Engineer: The target is an MPN domain-containing protein, with this sequence: MDVVKAAQLSGRTLEKVVVHPLVLLSIVDHYNRVARDTRKRVVGVLLGTSSRGVVDVTNSYAVPFEEDDKDPRIWFLDHNYHESMFSMFKRINAKEHVVGWYSTGPKLKENDLDVHALFTNYVPNPVLVIIDVQPKELGIPTKAYYAVEEVKEVGVWSKMLEI

The starting minibinder is: SEDSPRYQAALKRIERIVRRFARRRGFRERAIDRMVNYVRTEVRKKKMTADEVEALADKLQERAANGGFFGLFFNPLQ

Structure prediction before any mutation:
Amino acid sequence: MDVVKAAQLSGRTLEKVVVHPLVLLSIVDHYNRVARDTRKRVVGVLLGTSSRGVVDVTNSYAVPFEEDDKDPRIWFLDHNYHESMFSMFKRINAKEHVVGWYSTGPKLKENDLDVHALFTNYVPNPVLVIIDVQPKELGIPTKAYYAVEEVKEVGVWSKMLEI
Amino acid sequence: SEDSPRYQAALKRIERIVRRFARRRGFRERAIDRMVNYVRTEVRKKKMTADEVEALADKLQERAANGGFFGLFFNPLQ
């Protein structure tokens, strides 16, 4: 899409996301402490650095989150907890900043675009990392996404694209 | 103003609305407690008057009755 390429001229589009193994383990631990044996997912914040289209995810923290099973418009993310944790982590390591958020999915959900928009307050193009913590096979399947806006006849639309 | 009976009554009304709505959706009690605390914190942060807290309670009641109870407190983009 030519519109996406034109938008890249003022800055780098996300080309690669590197998730450190300890971050993945922390997310699995979060799931196991809060949501194991449920159909619920967990979400949290990703911290790291970015340069030239590469996002290096070096840390994370859990954020309390609840959503309705049937109506994707109904969800709660504890924004005050997130802000408190961000302030604490920033004081510990000033080099790390919010690069995005994670979900244990295992797939994109309809409400993810709305949740994703929260993180544009912290970084212009946040990543969403989805981690399947209950795979049928060995390993931890991981996919990364970012949001794009498309100019269409009736307006500007947002959608998630896989990296 | 935070000590006024009207203000405190309006806050308790908001709490009841939030708890009823969230319980109907099967939210875990710990999450419901966080939702209530989030609302109380936002009301304090915005330094809302008793009149404003009452209006918020009315708005939340209407949104809960219409099947949509998110946005202002649960999705800050709305």
């Amino acid at each position: 899409m030519d519109v996406v390429k034109a938008a890249q001229l003022s800055g780098r589009t996300l080309e690669k996301v590197v998730v450190h193994p300890l971050v993945l383990l922390s997310i699995v631990d979060h799931y196991n402490r809060v949501a194991r044996d449920t159909r619920k997912r967990v979400v949290g914040v990703l911290l790291g650095t970015s340069s030239r289209g590469v996002v290096d995810v070096t840390n994370s923290y859990a954020v309390p989150f609840e959503e309705d099973d049937k109506d994707p418009r109904i969800w709660f993310l504890d924004h005050n907890y997130h802000e408190s944790m961000f302030s604490m982590f920033k004081r510990i390591n000033a080099k790390e900043h919010v690069v995005g958020w994670y979900s244990t999915g295992p797939k994109l959900k309809e409400n993810d675009l709305d949740v994703h928009a929260l993180f544009t307050n912290y970084v212009p193009n946040p990543v969403l990392v989805i981690i399947d913590v209950q795979p049928k096979e060995l390993g931890i399947p991981t996919k990364a996404y970012y949001a794009v806006e498309e100019v269409k006849e009736v307006g500007v639309w947002s959608k998630m694209l896989e990296i | 103003s935070e000590d006024s009976p009207r203000y405190q009554a309006a806050l308790k009304r908001i709490e009841r609305i939030v708890r009823r709505f969230a319980r109907r959706r099967g939210f875990r009690e710990r999450a419901i407690d966080r939702m209530v605390n989030y609302v109380r914190t936002e009301v304090r942060k915005k330094k809302m008057t008793a009149d404003e807290v009452e209006a918020l309670a009315d708005k939340l009641q209407e949104r809960a009755a219409n099947g949509g109870f998110f946005g202002l407190f649960f999705n800050p983009l709305q």

Analyst: All structures and outcomes here are computed predictions, not measurements.

Engineer: Characterise the binding outcome of F27K in the binder.

Analyst: Predicted binding is impaired. F27, in a binder loop, rests against the target's strand residues E66 and E67, and the lysine variant has no reliable placement. A positive charge looks suited to those glutamates, but the broad aromatic ring may matter more.

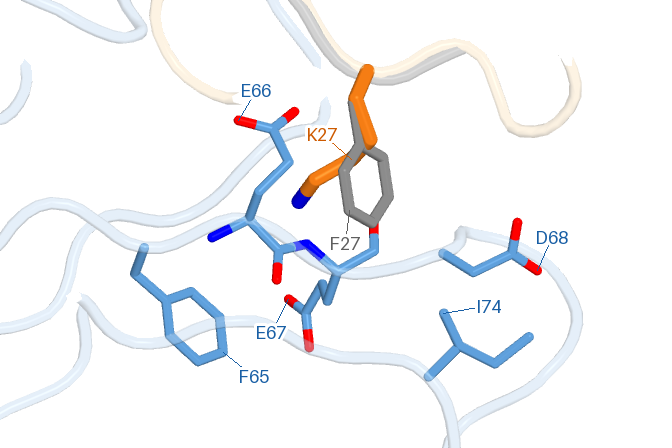
F27K overlaid near the target's E66, E67 and I74, with the old side chain gray, the new one orange and target residues blue. Throughout, dashed lines are the polar contacts of just the one model drawn; only those that persist from model to model count as bonds in the text.

Engineer: Could F27I with F70A cost the binder some of its grip?

Analyst: Yes, the predicted grip loosens, and the complex becomes uncertain. The swaps remove the ring beside the target's E66 and E67 and another, in the binder's fourth helix, that touches target I74. Either loss could be responsible.

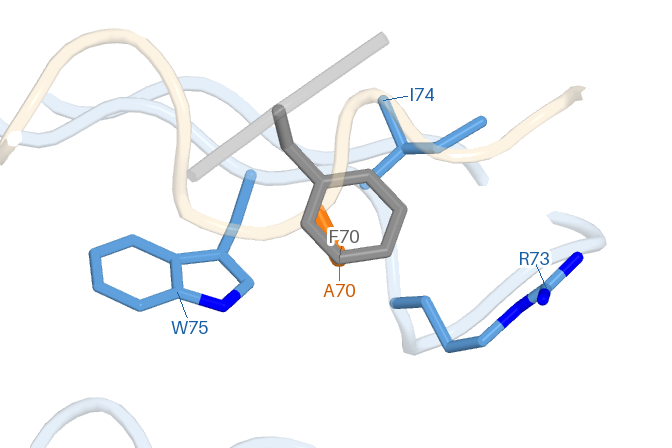
F70A near the target's R73, I74 and W75.

Engineer: Could F70L with L77Y boost affinity?

Analyst: No, predicted binding stays about level. Leucine at 70 gives up the contact with target I74. In the binder's tail, where L77 has no stable partner, tyrosine hydrogen-bonds to target H79 and lies against it, L118 and N121. The gain and loss may offset each other.

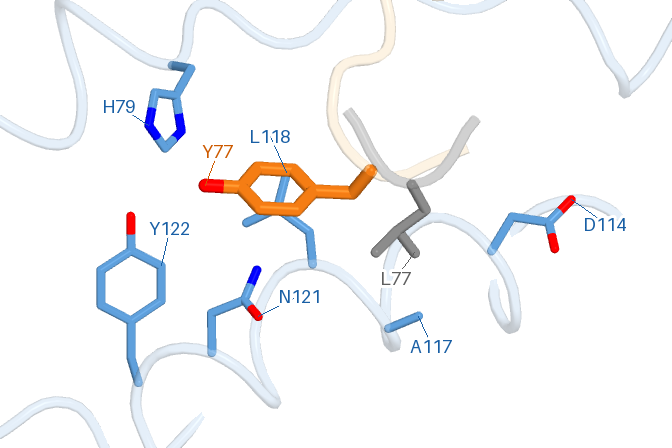
L77Y near the target's H79, L118 and N121.

Engineer: R25H with R28D: keep or toss?

Analyst: Toss; predicted binding worsens, with no dependable pose. R25, in the binder's first helix, touches target I74. Loop residue R28 forms a salt bridge with target E66 and a hydrogen bond to the V34 backbone, although it sits near the like-charged K40. Aspartate could repel E66, but the swaps aren't tested apart.

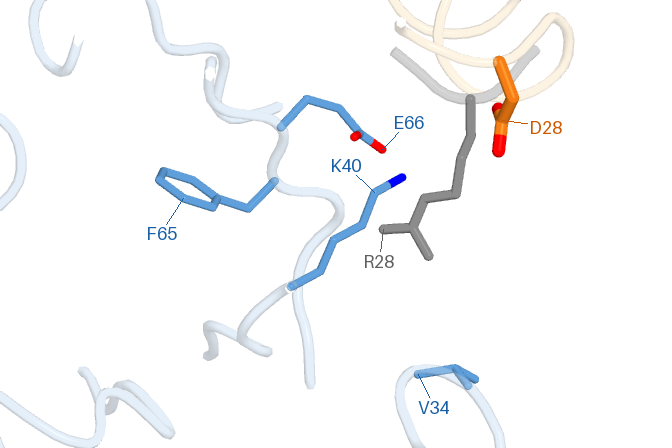
R28D near the target's V34, K40 and E66.

Engineer: Is the F70E variant predicted to bind more strongly?

Analyst: No, it appears comparable. The binder trades a nonpolar contact with target I74 for a salt bridge with neighbouring R73. This position seems able to use either partner, and the starting design remains the reference.

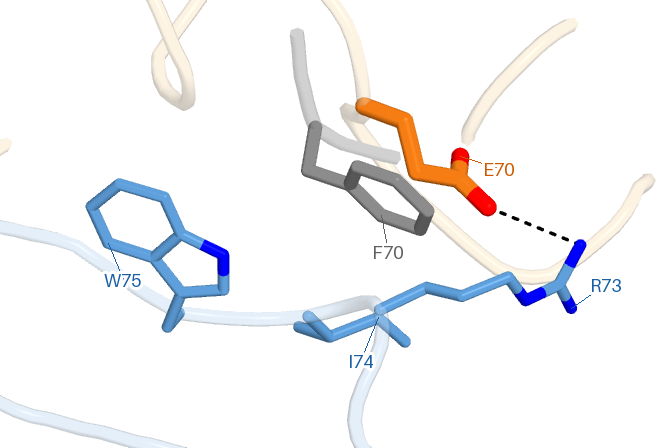
F70E near the target's R73 and I74.

Engineer: How does R34L with P76S fare against the reference?

Analyst: It fares worse in the prediction and lacks a convincing pose. R34, in the binder's second helix, lies against target P64 and pairs with D78, a salt bridge leucine cannot make. The binder's P76 has no consistent contact, so I suspect R34L, though replacing proline could also loosen the tail.

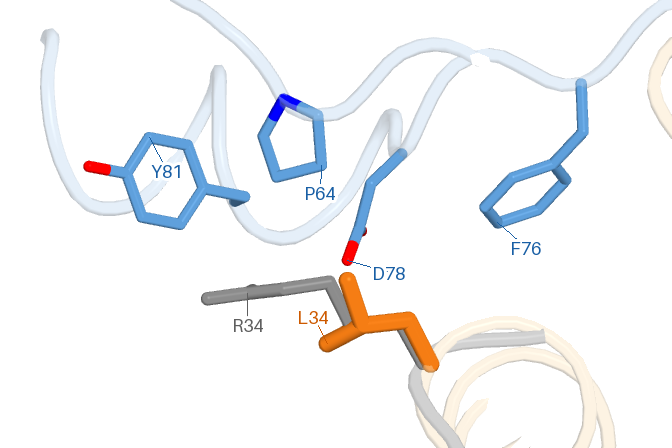
R34L near the target's P64, F76 and D78.

Engineer: Characterise the outcome of F27I with K45Q.

Analyst: Binding is predicted to weaken, and the placement is unreliable. K45, in the second helix, only grazes the target's N80 and E83. Losing the ring against target E66 and E67 seems the likelier cause, since both variants containing F27I do worse.

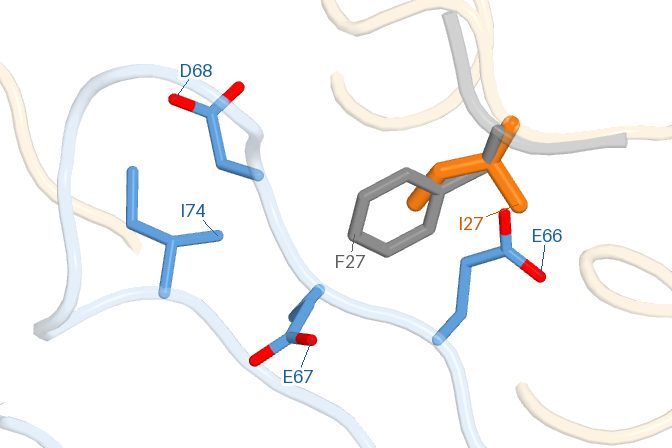
F27I overlaid near the target's E66, E67 and I74.

Engineer: Could F27L with K45L cost some grip?

Analyst: Yes, the modelled grip loosens, again without a clear pose. Leucine keeps position 27 hydrophobic but offers no flat face to the target's E66 and E67. That suggests shape matters here, though removing the binder's lysine near target E83 may contribute.

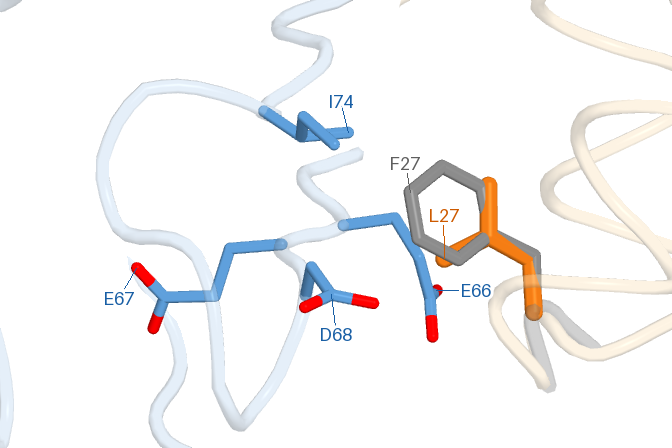
F27L overlaid near the target's E66, E67 and I74.

Engineer: Could R34I with Y38W boost affinity?

Analyst: No, it likely reduces binding, and the model cannot place the binder with confidence. Isoleucine removes the charge that pairs with target D78. Tryptophan adds bulk one helical turn along, where Y38 meets the target's F76, H79 and N80. Lost pairing, crowding or both could explain it.

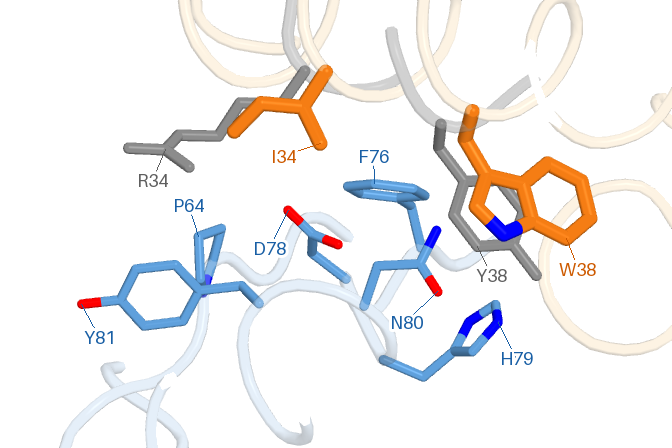
R34I and Y38W near the target's P64, F76, D78, H79 and N80.

Engineer: R28H: keep or toss?

Analyst: Toss; computed binding worsens and no pose is trustworthy. This single swap shows that R28 matters in the starting design. Histidine is shorter and mostly neutral, so it probably cannot reproduce arginine's links to target E66 and the V34 backbone.

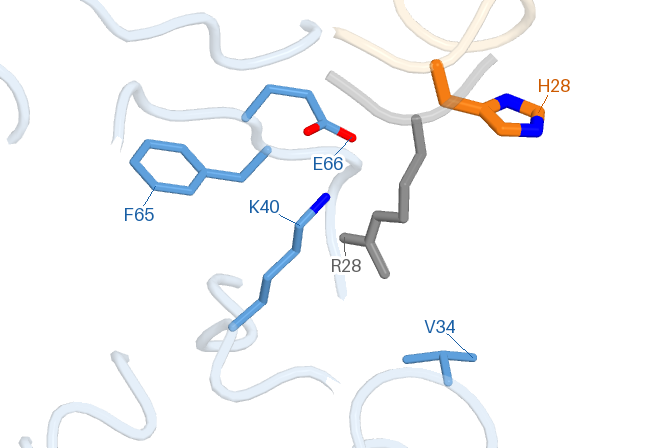
R28H near the target's V34, K40 and E66.

Engineer: Is G67P predicted to bind more strongly?

Analyst: Yes, it appears stronger and becomes the reference. Glycine, early in the fourth helix, only brushes the target's D71 and I74, whereas proline sits against I74. The binder's P76 and L77 also gain contacts with target H79 and L118, respectively. Proline adds nonpolar surface and may steady the start of the helix.

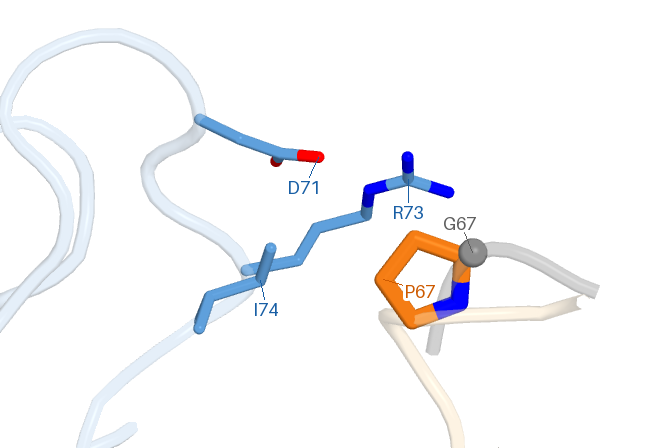
G67P near the target's D71, R73 and I74.

Engineer: How does E42D with F74Q fare against this reference?

Analyst: It is predicted to fare worse. Position 42, in the second helix, only skims target N80 either way. In the fourth helix, Q74 touches target W75 and L118 instead of F76. Some packing appears elsewhere, but the binder loses R34's salt bridge to D78, R28's hydrogen bond to V34 and N75's contact with W75. Those losses may outweigh the gains.

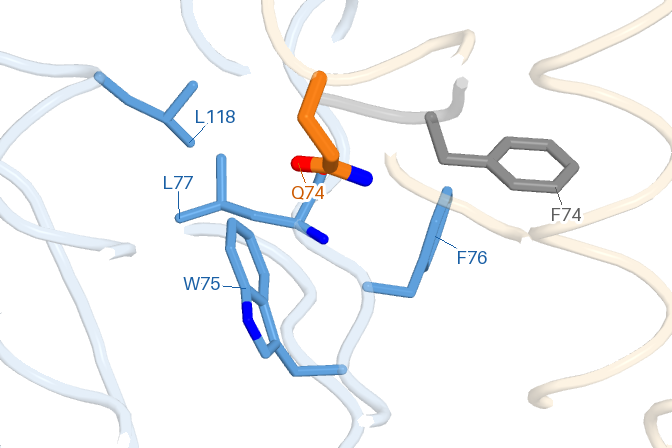
F74Q near the target's W75, F76 and L118.

Engineer: Characterise the outcome of F21V with F27A.

Analyst: Predicted binding is severely impaired, with no credible pose. F21, in the first helix, touches target I74, while F27 covers E66 and E67. Shrinking both probably strips away packing on that side of the interface and may also destabilise the binder.

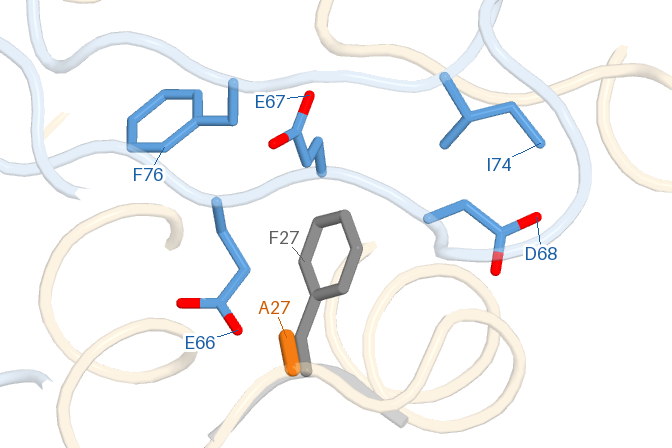
F27A overlaid near the target's E66, E67 and I74.

Engineer: Could F70Y cost some grip?

Analyst: Yes, the predicted grip loosens. Neither ring holds a lasting target contact in this background. The binder's F74 gains target W75, but N75, P76 and L77 lose their contacts with target W75, H79 and L118. The effect looks indirect, and the contacts don't explain how a hydroxyl causes it.

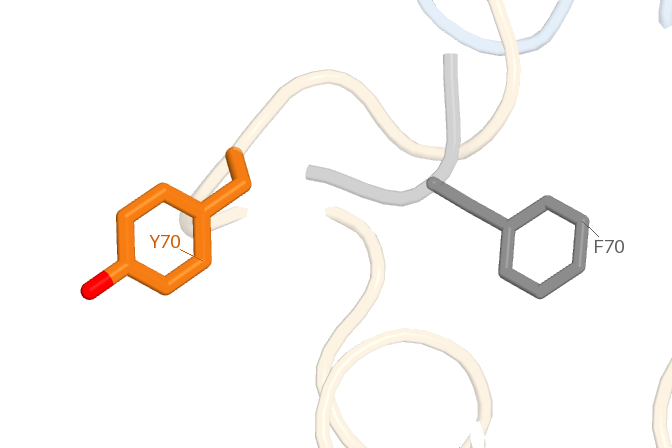
F70Y, with no target residue close enough to draw.

Engineer: Could Y38S with E42D boost affinity?

Analyst: Yes, it likely boosts binding, and both swaps join G67P in the reference. Serine still touches target F76 but gives up N80, while D42 now hydrogen-bonds to target H79 and N80. The binder's R34 and T41 gain contacts with F76 and N80, though N75 and L77 lose theirs. D42 makes no such bonds in the earlier variant that retains Y38, so removing the ring may let the helix settle closer.

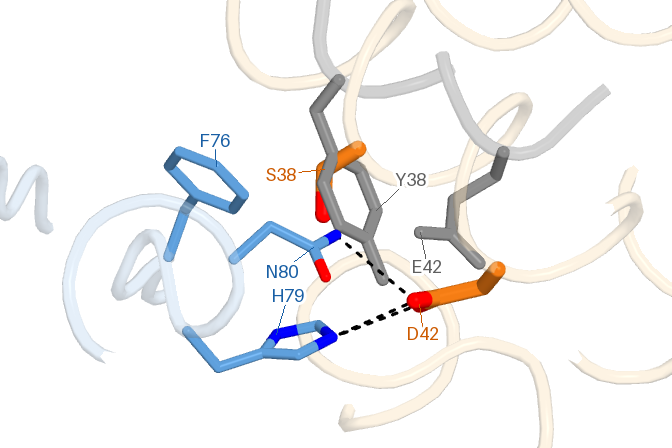
Y38S and E42D near the target's F76, H79 and N80.

Engineer: F70Y with F73L: keep or toss?

Analyst: Keep; predicted binding improves, so the reference takes both. Position 70 touches target I74 before and after, and position 73 has no regular partner either way. The backbones of the binder's P67 and G71 gain hydrogen bonds with target R73, while R28 loses its salt bridge to E66. The fourth helix may seat differently. Since F70Y alone does worse in the earlier background, its value seems to depend on its surroundings.

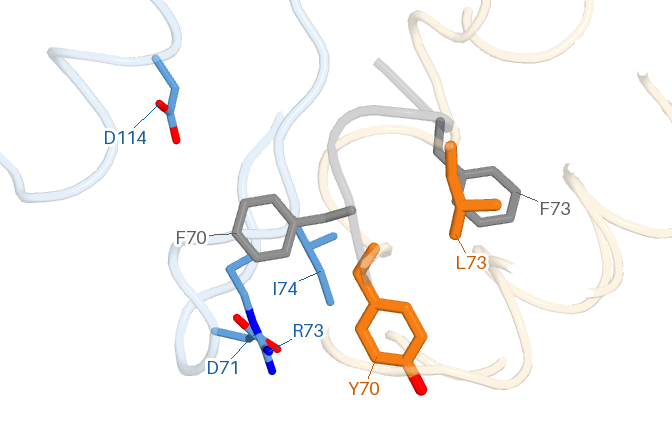
F70Y and F73L near the target's D71, R73 and I74.

Engineer: Is R28K with F74Q predicted to bind more strongly?

Analyst: No, it appears comparable, so the reference stands. Neither arginine nor lysine at 28 holds a stable contact here. Q74 leaves target F76 for W75 and L118, and hydrogen-bonds to target H79 and the L77 backbone. Those gains may be offset as the binder's R34 loses target F76 and G71 loses its bond to R73.

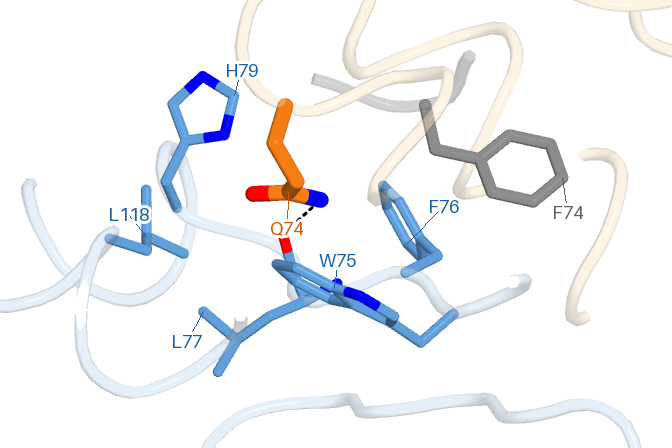
F74Q near the target's W75, L77, H79 and L118.

Engineer: How does A65G with F74Q fare against the reference?

Analyst: It is predicted to fare better, and both swaps are kept. Q74 again exchanges target F76 for W75, L118 and hydrogen bonds to H79 and the L77 backbone. Loop position 65 has no steady contact with either residue. The binder's S38 gains a hydrogen bond to target N80, D42 nestles against H79, and P67 reaches R73, while F21, F27 and R34 lose contacts with I74, D68 and F76. Glycine may let the loop adjust, but neither swap earns the credit alone.

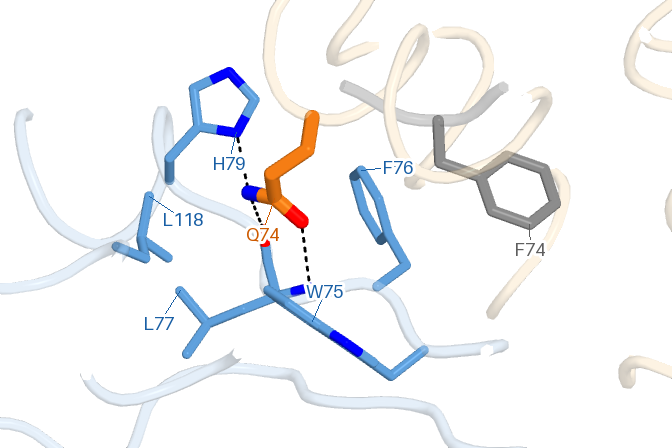
F74Q near the target's W75, F76, L77, H79 and L118.

Engineer: Which design is best overall?

Analyst: That last one, carrying Y38S, E42D, A65G, G67P, F70Y, F73L and F74Q. It is predicted to bind far better than the start, with a confidently modelled interface. Its sequence is: SEDSPRYQAALKRIERIVRRFARRRGFRERAIDRMVNSVRTDVRKKKMTADEVEALADKLQERAGNPGFYGLLQNPLQ

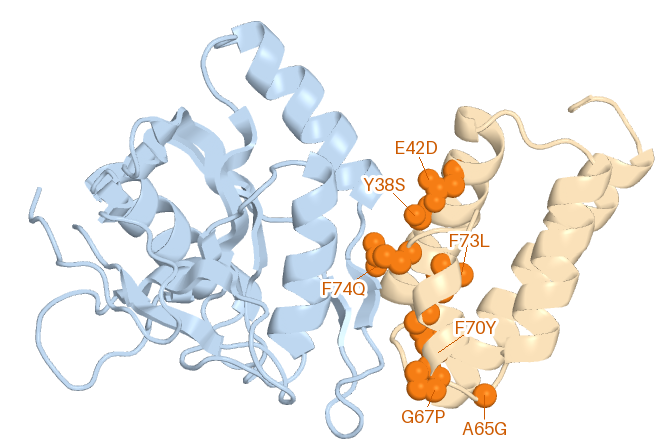
The final complex, with the target pale blue, the binder pale orange and the side chains that differ from the start as orange spheres.

Engineer: What does this target want from a binder?

Analyst: The predictions favor an aromatic ring at binder position 27, against the target's E66, E67 and I74, and arginines at 28 and 34 to pair with target E66 and D78. Target I74 suits nonpolar packing, supplied by P67, Y70 and the stalk of R25, while the binder's M35 and L73 cover target F76.

Around the target's H79 and N80, the predictions favor compact polar side chains: S38 together with D42, and Q74 reaching H79 and the target's L77 backbone. The binder's K45 adds a hydrogen bond to N80 and a salt bridge to E83.

They argue against replacing F27 with lysine or an aliphatic residue, putting histidine or aspartate at 28, or making 34 hydrophobic, although much of that evidence comes from paired swaps. Position 70 is more tolerant, but F70Y, E42D and F74Q each appear in both better and worse variants, so they are best judged alongside the swaps that accompany them.